Researcher: The target is KhpA, an RNA-binding protein from Actinomycetes. Its site spans helices, strands and loops, with many arginines and some exposed hydrophobic side chains.

Target: MLAQAVEHLIKNIVDFPDDVSVRSHENARGELLRVRVNPEDIGRVIGRNGRTANAVRTVAQAISDHKIRVDIMDVRR

Starting antibody Fv: VH: EVQLVQSGAEVKKPGSSVKVSCKASGGTFSDSAFSWVRQAPGQGLEWMGGIMLIFDDANYAQKFQGRVTITADESTSTAYMELSSLRSEDTAVYYCARAEGGPASGFILPPSWGQGTLVTVSS VL: NFMLTQPHSVSESPGKTVTISCTRSSGSIGDDYIYWYQQRPGSAPTTVIYRYTNRPSGVPDRFSGSIDSSSNSASLTISGLKTEDEADYYCQSVDVYDDRFVFGGGTKLTVL

Folding the sequences together gives this model.
């Protein structure tokens, strides 16, 4: 599953992999991957000027046959 | 810092159309998401729709589906909202708002707002 | 689909602290970010809080945002109230299932 692949990728670049979750939401506009990470990891996942986040979306899109959107957010408790 | 400058006030007759522009400066236009929000006199903020430029993809509130068209022109860094079949109830201030549209949404720049465009619909 | 509910109005004296609530009707308040906008009379809205708790550059640190899972709500707190804080305040979130913005009804803050 695409969500599981993205989850694996994100877990390998964060300090708190147990806090990573990726959920898939489908609608008429395509598939949305909701990526949740620890607040201490949000900067690493976004990257300088959004470069890391955009790279994740680019990879997800390249291995998919439909429109992919990626939304990254930190977990608040 | 992102700045949004909207086109000037308009007076329209019922049944006509209006097209409001929103010119952006600062930030990266191609990564932007633009929303259009209106405010009738004495009322709250009402979302009309938006466009995510990275996907060239517009979405509309159900209330406006079929009457509103939201577009963007990257060469001029300008977003547009066109509302057709105008009624007196469409008299409002129309705002554009900008945020990141990609996966970094909201982490690089906070949302910014245009100054508003008064559209008055009268017979 | 969910709604955001705000009190219609709040008031407090200069120098005091006020809290404006924004209650989410369904789903969790932690599912989708909350933004806060200030709108002074005759002016466009401006962003005072984004992503639950962050202040844009130029917004005083007496403005703060928080969420509370037990009440399923977000709050804007303004300490050291000044007369210039008198404005309408809106919370906003996104229904990512439908890709729609959801606005609260707005709260009029009066500083007396």
């Amino acid at each position: 599953m695409l969500a599981q692949a993205v989850e694996h990728l994100i877990k390998n670049i964060v300090d708190f992999p147990d806090d990573v979750s990726v959920r898939s939401h489908e609608n008429a506009r395509g598939e949305l991957l909701r990526v949740r990470v620890n607040p201490e990891d949000i900067g690493r996942v976004i990257g300088r000027n959004g470069r890391t986040a955009n790279a994740v979306r680019t990879v997800a899109q390249a291995i998919s046959d439909h429109k992919i959107r990626v939304d990254i957010m930190d977990v608040r408790r | 810092e992102v700045q949004l400058v909207q086109s000037g006030a308009e007076v329209k007759k019922p049944g006509s159309s209006v097209k409001v522009s929103c010119k952006a400066s600062g930030g990266t236009f191609s990564d932007s998401a633009f929303s259009w929000v209106r405010q009738a006199p004495g009322q709250g903020l009402e979302w009309m729709g938006g466009i995510m430029l990275i996907f060239d993809d517009a979405n509309y509130a159900q209330k406006f589906q079929g009457r509103v068209t939201i577009t963007a022109d990257e060469s001029t860094s300008t977003a547009y909202m066109e509302l057709s079949s105008l009624r007196s109830e469409d008299t409002a201030v129309y705002y554009c708002a900008r945020a990141e549209g990609g996966p970094a949404s909201g982490f690089i720049l906070p949302p910014s707002w245009g100054q508003g465009t008064l559209v008055t619909v009268s017979s | 689909n969910f709604m955001l509910t705000q009190p219609h109005s709040v008031s407090e004296s200069p120098g005091k602290t006020v809290t404006i609530s924004c209650t989410r009707s369904s789903g969790s308040i932690g599912d989708d970010y909350i933004y806060w906008y200030q709108q002074r009379p005759g002016s466009a809205p401006t962003t005072v809080i984004y992503r639950y708790t962050n202040r844009p550059s130029g917004v005083p640190d007496r403005f703060s945002g928080s969420i509370d899972s037990s009440s399923n709500s977000a709050s804007l707190t303004i300490s050291g109230l000044k007369t210039e804080d008198e404005a309408d305040y809106y919370c906003q979130s996104v229904d990512v299932y439908d890709d729609r913005f959801v606005f609260g009804g707005g709260t009029k803050l009066t500083v007396l």

Modeller: All structures and binding effects here come from computation rather than measurement. H: and L: mark the binder's heavy and light chains, unprefixed residues are the target's, and numbering is sequential along each chain. Each round is compared with the parent, the best design so far.

Researcher: H:Ile108 rests against Asn49, while L:Asp31 and L:Asp32 form salt bridges with Arg36 and Arg34 respectively. What does H:p.Ile108Asn + L:p.Asp31Lys + L:p.Asp32Leu do?

Modeller: It gives a large predicted loss, and no reliable pose emerges. Removing acids and adding lysine beside arginines probably hurts, though the mutations aren't tested separately.

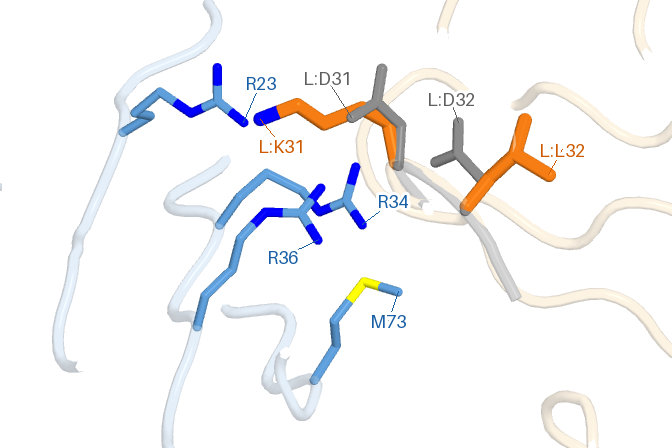
L:p.Asp31Lys + L:p.Asp32Leu near Arg34 and Arg36, with old side chains gray, new ones orange and target residues blue. Only one of the repeated predictions is pictured each time, with dashes for its possible hydrogen bonds; the discussion ignores those that don't recur across predictions.

Researcher: And L:p.Asp32Ala + L:p.Asp99Asn? The first aspartate pairs with Arg34, the second with Arg29 and Arg69.

Modeller: Another large predicted loss, with the binder's placement uncertain. Both mutations remove negative charge, which this basic surface appears to favor.

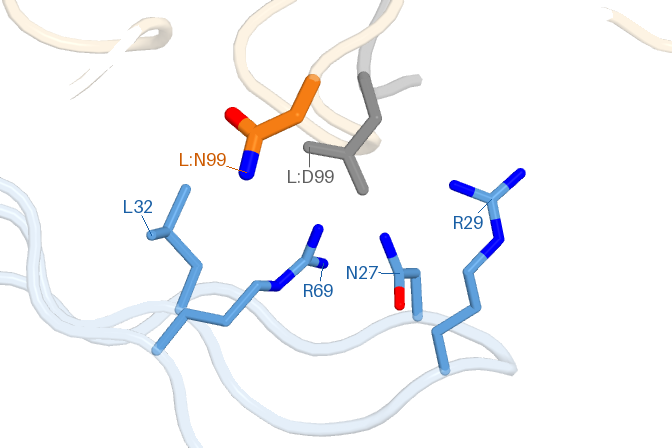
L:p.Asp99Asn near Arg29 and Arg69.

Researcher: L:Gly30 hydrogen-bonds to Arg36 through its backbone, and L:Thr53 hydrogen-bonds to Arg76. What about L:p.Gly30Leu + L:p.Thr53Gly?

Modeller: A large predicted gain makes this the parent. The pose shifts, L:Leu30 lies against Arg76 and Arg77, and L:Gly53 has no lasting contact. Leucine may suit the arginines' hydrocarbon stems, or glycine may leave room for the shift.

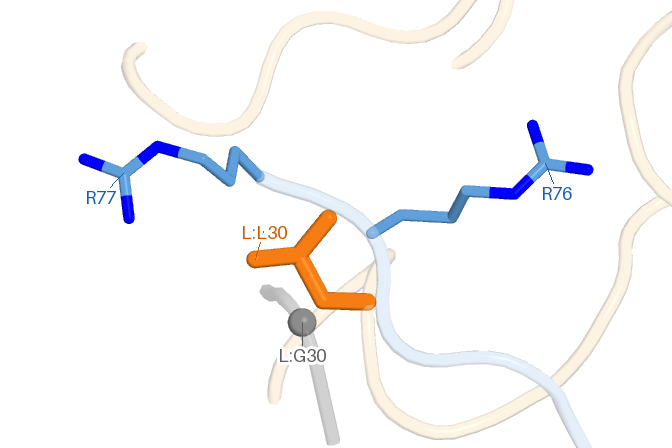
L:p.Gly30Leu with Arg76 and Arg77.

Researcher: Next is H:p.Asn59Gly + L:p.Tyr33Leu + L:p.Tyr52Ile. H:Asn59 hydrogen-bonds to Arg29. L:Tyr33 touches Met73 and hydrogen-bonds to Asp74's backbone and side chain, while L:Tyr52 meets Met73 and Arg76.

Modeller: The predicted loss is large, leaving no trustworthy pose. None of the replacements offers side-chain hydrogen bonds or an aromatic ring, which may explain it.

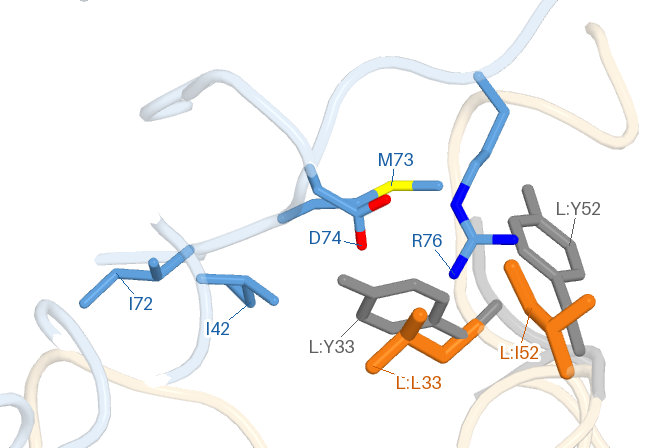
L:p.Tyr33Leu + L:p.Tyr52Ile around Met73, Asp74 and Arg76.

Researcher: H:Asp57 pairs with Arg29 and Lys67, and L:Tyr33 holds Asp74. How does H:p.Asp57Ser + L:p.Tyr33Arg fare?

Modeller: It brings a large predicted loss and can't be placed reliably. Both mutations make the binder more positive against an already basic site, a plausible penalty.

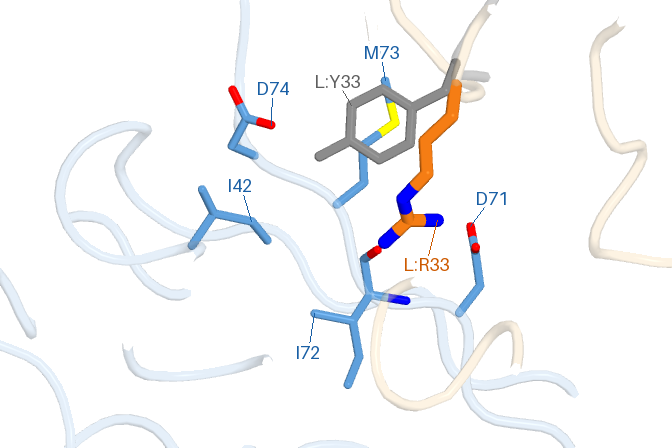
L:p.Tyr33Arg beside Met73 and Asp74.

Researcher: What of H:p.Asp31Glu + H:p.Gly101Ala? Both old residues graze Asn54, and the glycine also brushes Asn49.

Modeller: A large predicted loss. H:Glu31 still grazes Asn54, H:Ala101 has no stable contact, and the pose moves, taking L:Leu30 off Arg76 and Arg77. The local contacts explain little; perhaps the loop needs glycine's flexibility.

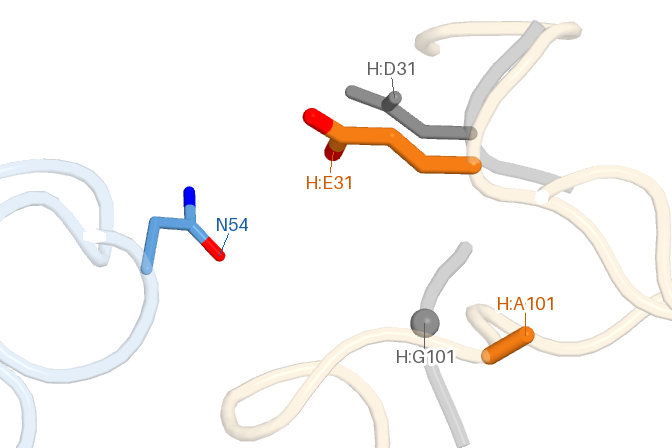
H:p.Asp31Glu + H:p.Gly101Ala with Asn54.

Researcher: H:Met52 leans on Arg57, and L:Tyr52 on Met73 and Arg76. What follows from H:p.Met52Gln + L:p.Tyr52Ile?

Modeller: Predicted binding is essentially unchanged, so the parent stays. H:Gln52 makes no persistent contact, and L:Ile52 only skims Met73. Both old side chains seem dispensable, suggesting that the fourth round's loss owes more to L:Tyr33 or H:Asn59.

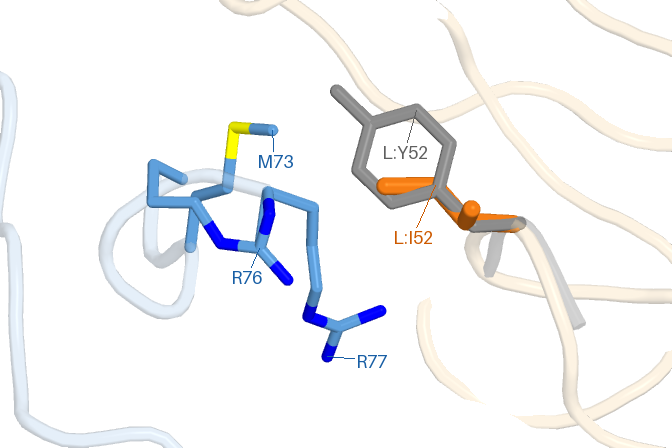
L:p.Tyr52Ile near Met73 and Arg76.

Researcher: Consider H:p.Phe55Tyr + H:p.Pro103Ser + L:p.Asn54Glu. H:Phe55 sits against Arg57 and Gln61, H:Pro103 brushes Arg57, Val70 and Asp71, and L:Asn54 has no regular partner.

Modeller: That is a predicted gain, and all three carry forward into the new parent. H:Tyr55 lies against Arg57 and Arg69, H:Ser103 keeps the faint contacts, and L:Glu54 remains unengaged. Elsewhere, H:Leu109 reaches Ile46. Tyrosine may suit the arginines, and glutamate may attract them from a distance, but the credit can't be divided.

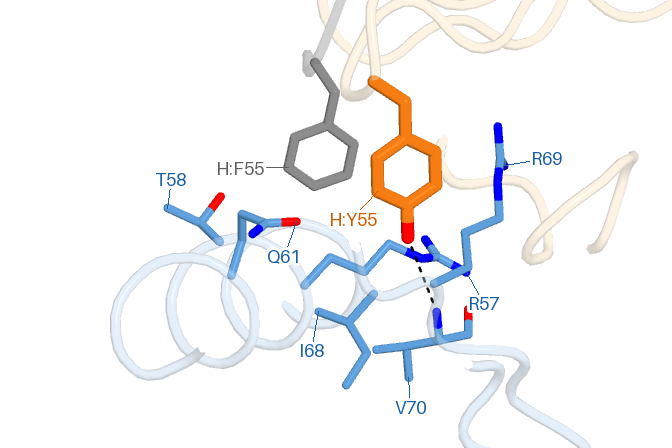
H:p.Phe55Tyr among Arg57, Gln61 and Arg69.

Researcher: H:Asp57 now bridges Arg29 and Arg69, H:Ala104 grazes Leu32, Arg69 and Val70, and L:Tyr33 still holds Met73 and Asp74. What about H:p.Asp57Ser + H:p.Ala104Val + L:p.Tyr33Met?

Modeller: The result is a large predicted loss without a dependable pose. Methionine is hydrophobic but can't replace tyrosine's hydroxyl, and serine can't form salt bridges. Either could matter.

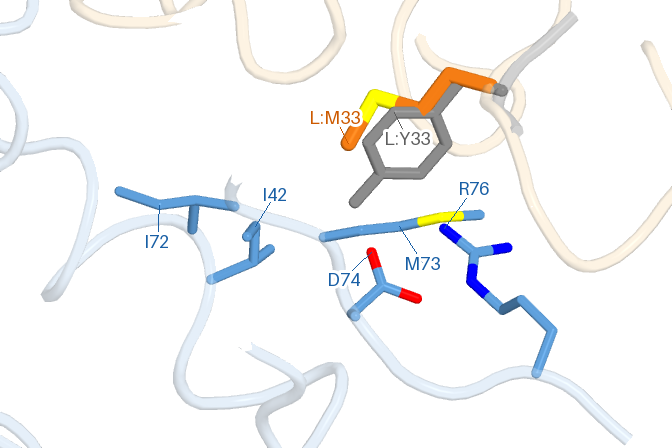
L:p.Tyr33Met beside Met73 and Asp74.

Researcher: And H:p.Ala58Arg + H:p.Ile108Asn + L:p.Tyr33Phe? H:Ala58's backbone hydrogen-bonds to Arg29, H:Ile108 covers Ile46 and Ile72, and L:Tyr33 bonds to Asp74.

Modeller: Again the predicted loss is large and the pose unresolved. The missing hydroxyl, a positive charge near Arg29 and a polar group on the isoleucine patch are all possible causes.

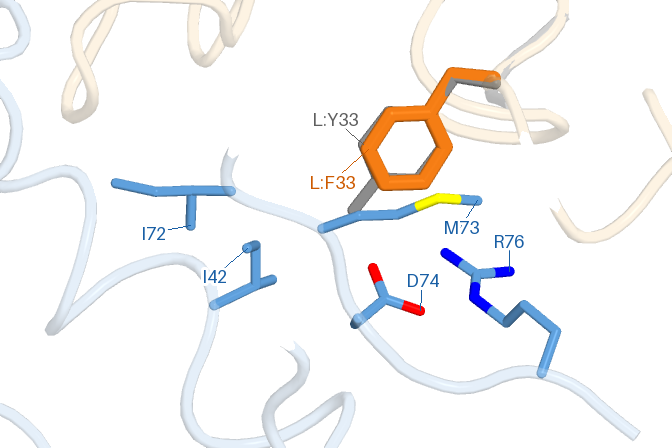
L:p.Tyr33Phe with Ile72, Met73 and Asp74.

Researcher: H:Tyr55 contacts Arg57 and Arg69, while L:Tyr97 hydrogen-bonds to His25 and Arg34. How does H:p.Tyr55Phe + L:p.Tyr97Arg compare?

Modeller: It shows a predicted loss. H:Phe55 keeps only Arg57, and L:Arg97 merely brushes Asn27 and Ala28. The vanished hydrogen bonds probably contribute, though the reversion at H:55 may too.

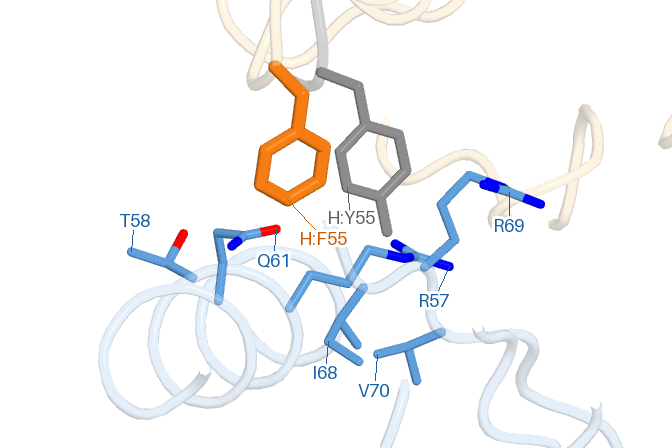
H:p.Tyr55Phe near Arg57 and Arg69.

Researcher: What happens with H:p.Ile54Asn + H:p.Tyr55Arg? The isoleucine rests on the target's Asn54, the tyrosine on Arg57 and Arg69.

Modeller: Predicted binding holds level, and the parent is kept. H:Asn54 loses contact, while H:Arg55 still touches Arg69. New backbone hydrogen bonds, including one between H:Ala104 and Val70, may compensate, so tyrosine doesn't look essential here.

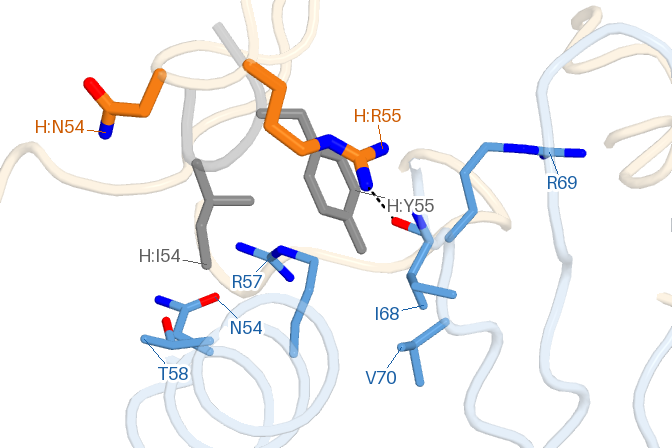
H:p.Ile54Asn + H:p.Tyr55Arg with the target's Asn54, Arg57 and Arg69.

Researcher: Take H:p.Met52Tyr + H:p.Ala99His + L:p.Asp32Asn. H:Met52 skims Arg57 and Arg69, H:Ala99 has no consistent contact, and L:Asp32 pairs with Arg34 while lying near the like-charged Asp71.

Modeller: A predicted loss follows. Neither new heavy-chain residue engages the target, L:Asn32 just grazes Met73, and H:Leu109 leaves Ile46 and Asn49. Losing the salt bridge may outweigh any relief from repulsion, or the bulkier residues may disturb the loops.

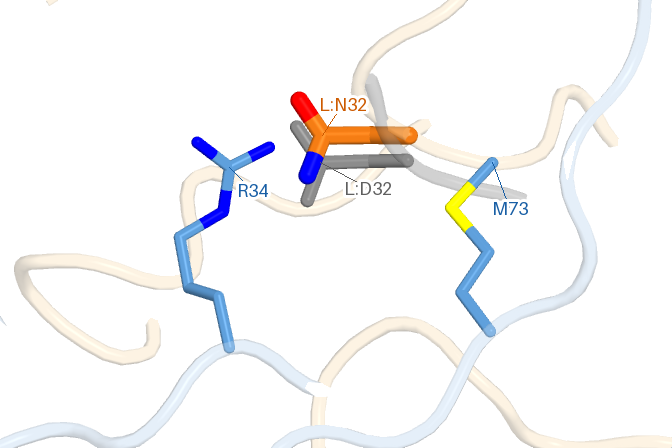
L:p.Asp32Asn near Arg34 and Met73.

Researcher: H:Asp57 bridges Arg29 and Arg69, and H:Ala58's backbone bonds to Arg29. What if H:p.Asp57Asn + H:p.Ala58Glu moves the acid one position along?

Modeller: That produces a large predicted loss. Both new residues touch the target only lightly, and those salt bridges and the backbone bond disappear. Net charge is unchanged, so the acid's placement appears to matter.

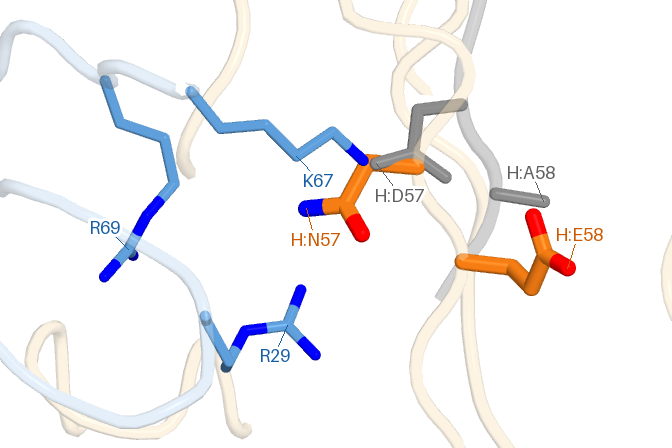
H:p.Asp57Asn + H:p.Ala58Glu around Arg29, Lys67 and Arg69.

Researcher: How about H:p.Ala58Thr + H:p.Ile108Thr + L:p.Tyr52His? H:Ala58 bonds to Arg29, H:Ile108 covers Ile46 and Ile72, and L:Tyr52 meets Met73 and Arg76.

Modeller: There is a large predicted loss. The binder shifts, leaving H:Thr58 unengaged, H:Thr108 grazing Glu26 and L:His52 grazing Ala28. Smaller, more polar threonine may fail to anchor the isoleucine patch, though no variant isolates that.

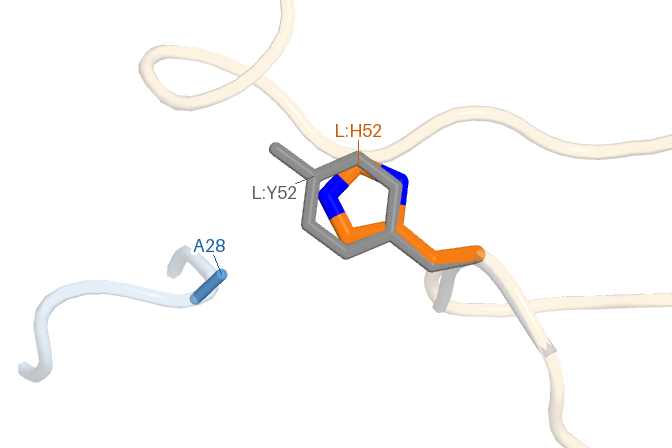
L:p.Tyr52His with Ala28.

Researcher: Which design ranks highest overall?

Modeller: The one from round eight, a large predicted gain over the start, with a confidently modelled interface. It carries H:p.Phe55Tyr + H:p.Pro103Ser + L:p.Gly30Leu + L:p.Thr53Gly + L:p.Asn54Glu.

Its sequence: VH: EVQLVQSGAEVKKPGSSVKVSCKASGGTFSDSAFSWVRQAPGQGLEWMGGIMLIYDDANYAQKFQGRVTITADESTSTAYMELSSLRSEDTAVYYCARAEGGSASGFILPPSWGQGTLVTVSS VL: NFMLTQPHSVSESPGKTVTISCTRSSGSILDDYIYWYQQRPGSAPTTVIYRYGERPSGVPDRFSGSIDSSSNSASLTISGLKTEDEADYYCQSVDVYDDRFVFGGGTKLTVL

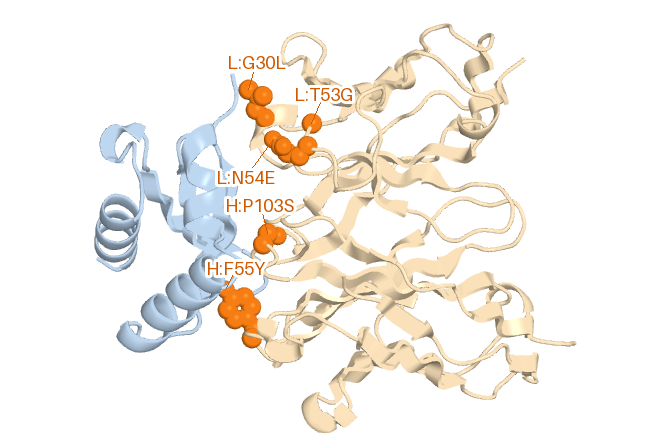
The final complex, with the target pale blue, the binder pale orange and side chains differing from the start as orange spheres.

Researcher: So what does this target want from a binder?

Modeller: The predictions favor acids placed directly against its arginines: H:Asp57 at Arg29 and Arg69, L:Asp32 at Arg34, and L:Asp99 at Arg29. They favor hydrogen-bonding tyrosines at L:33, facing Asp74, and L:97, facing His25 and Arg34. Hydrophobic H:Ile108 and H:Leu109 suit the patch around Ile46, and L:Leu30 against Arg76 is favored together with L:Gly53. H:52, H:54, H:55 and L:52 tolerate some substitutions.

Because the mutations come in groups, each preference is an inference. Still, the predictions argue against neutralizing or moving those acids, replacing those two tyrosines, making H:108 polar, or adding positive charge beside Arg29, Arg34 and Arg36.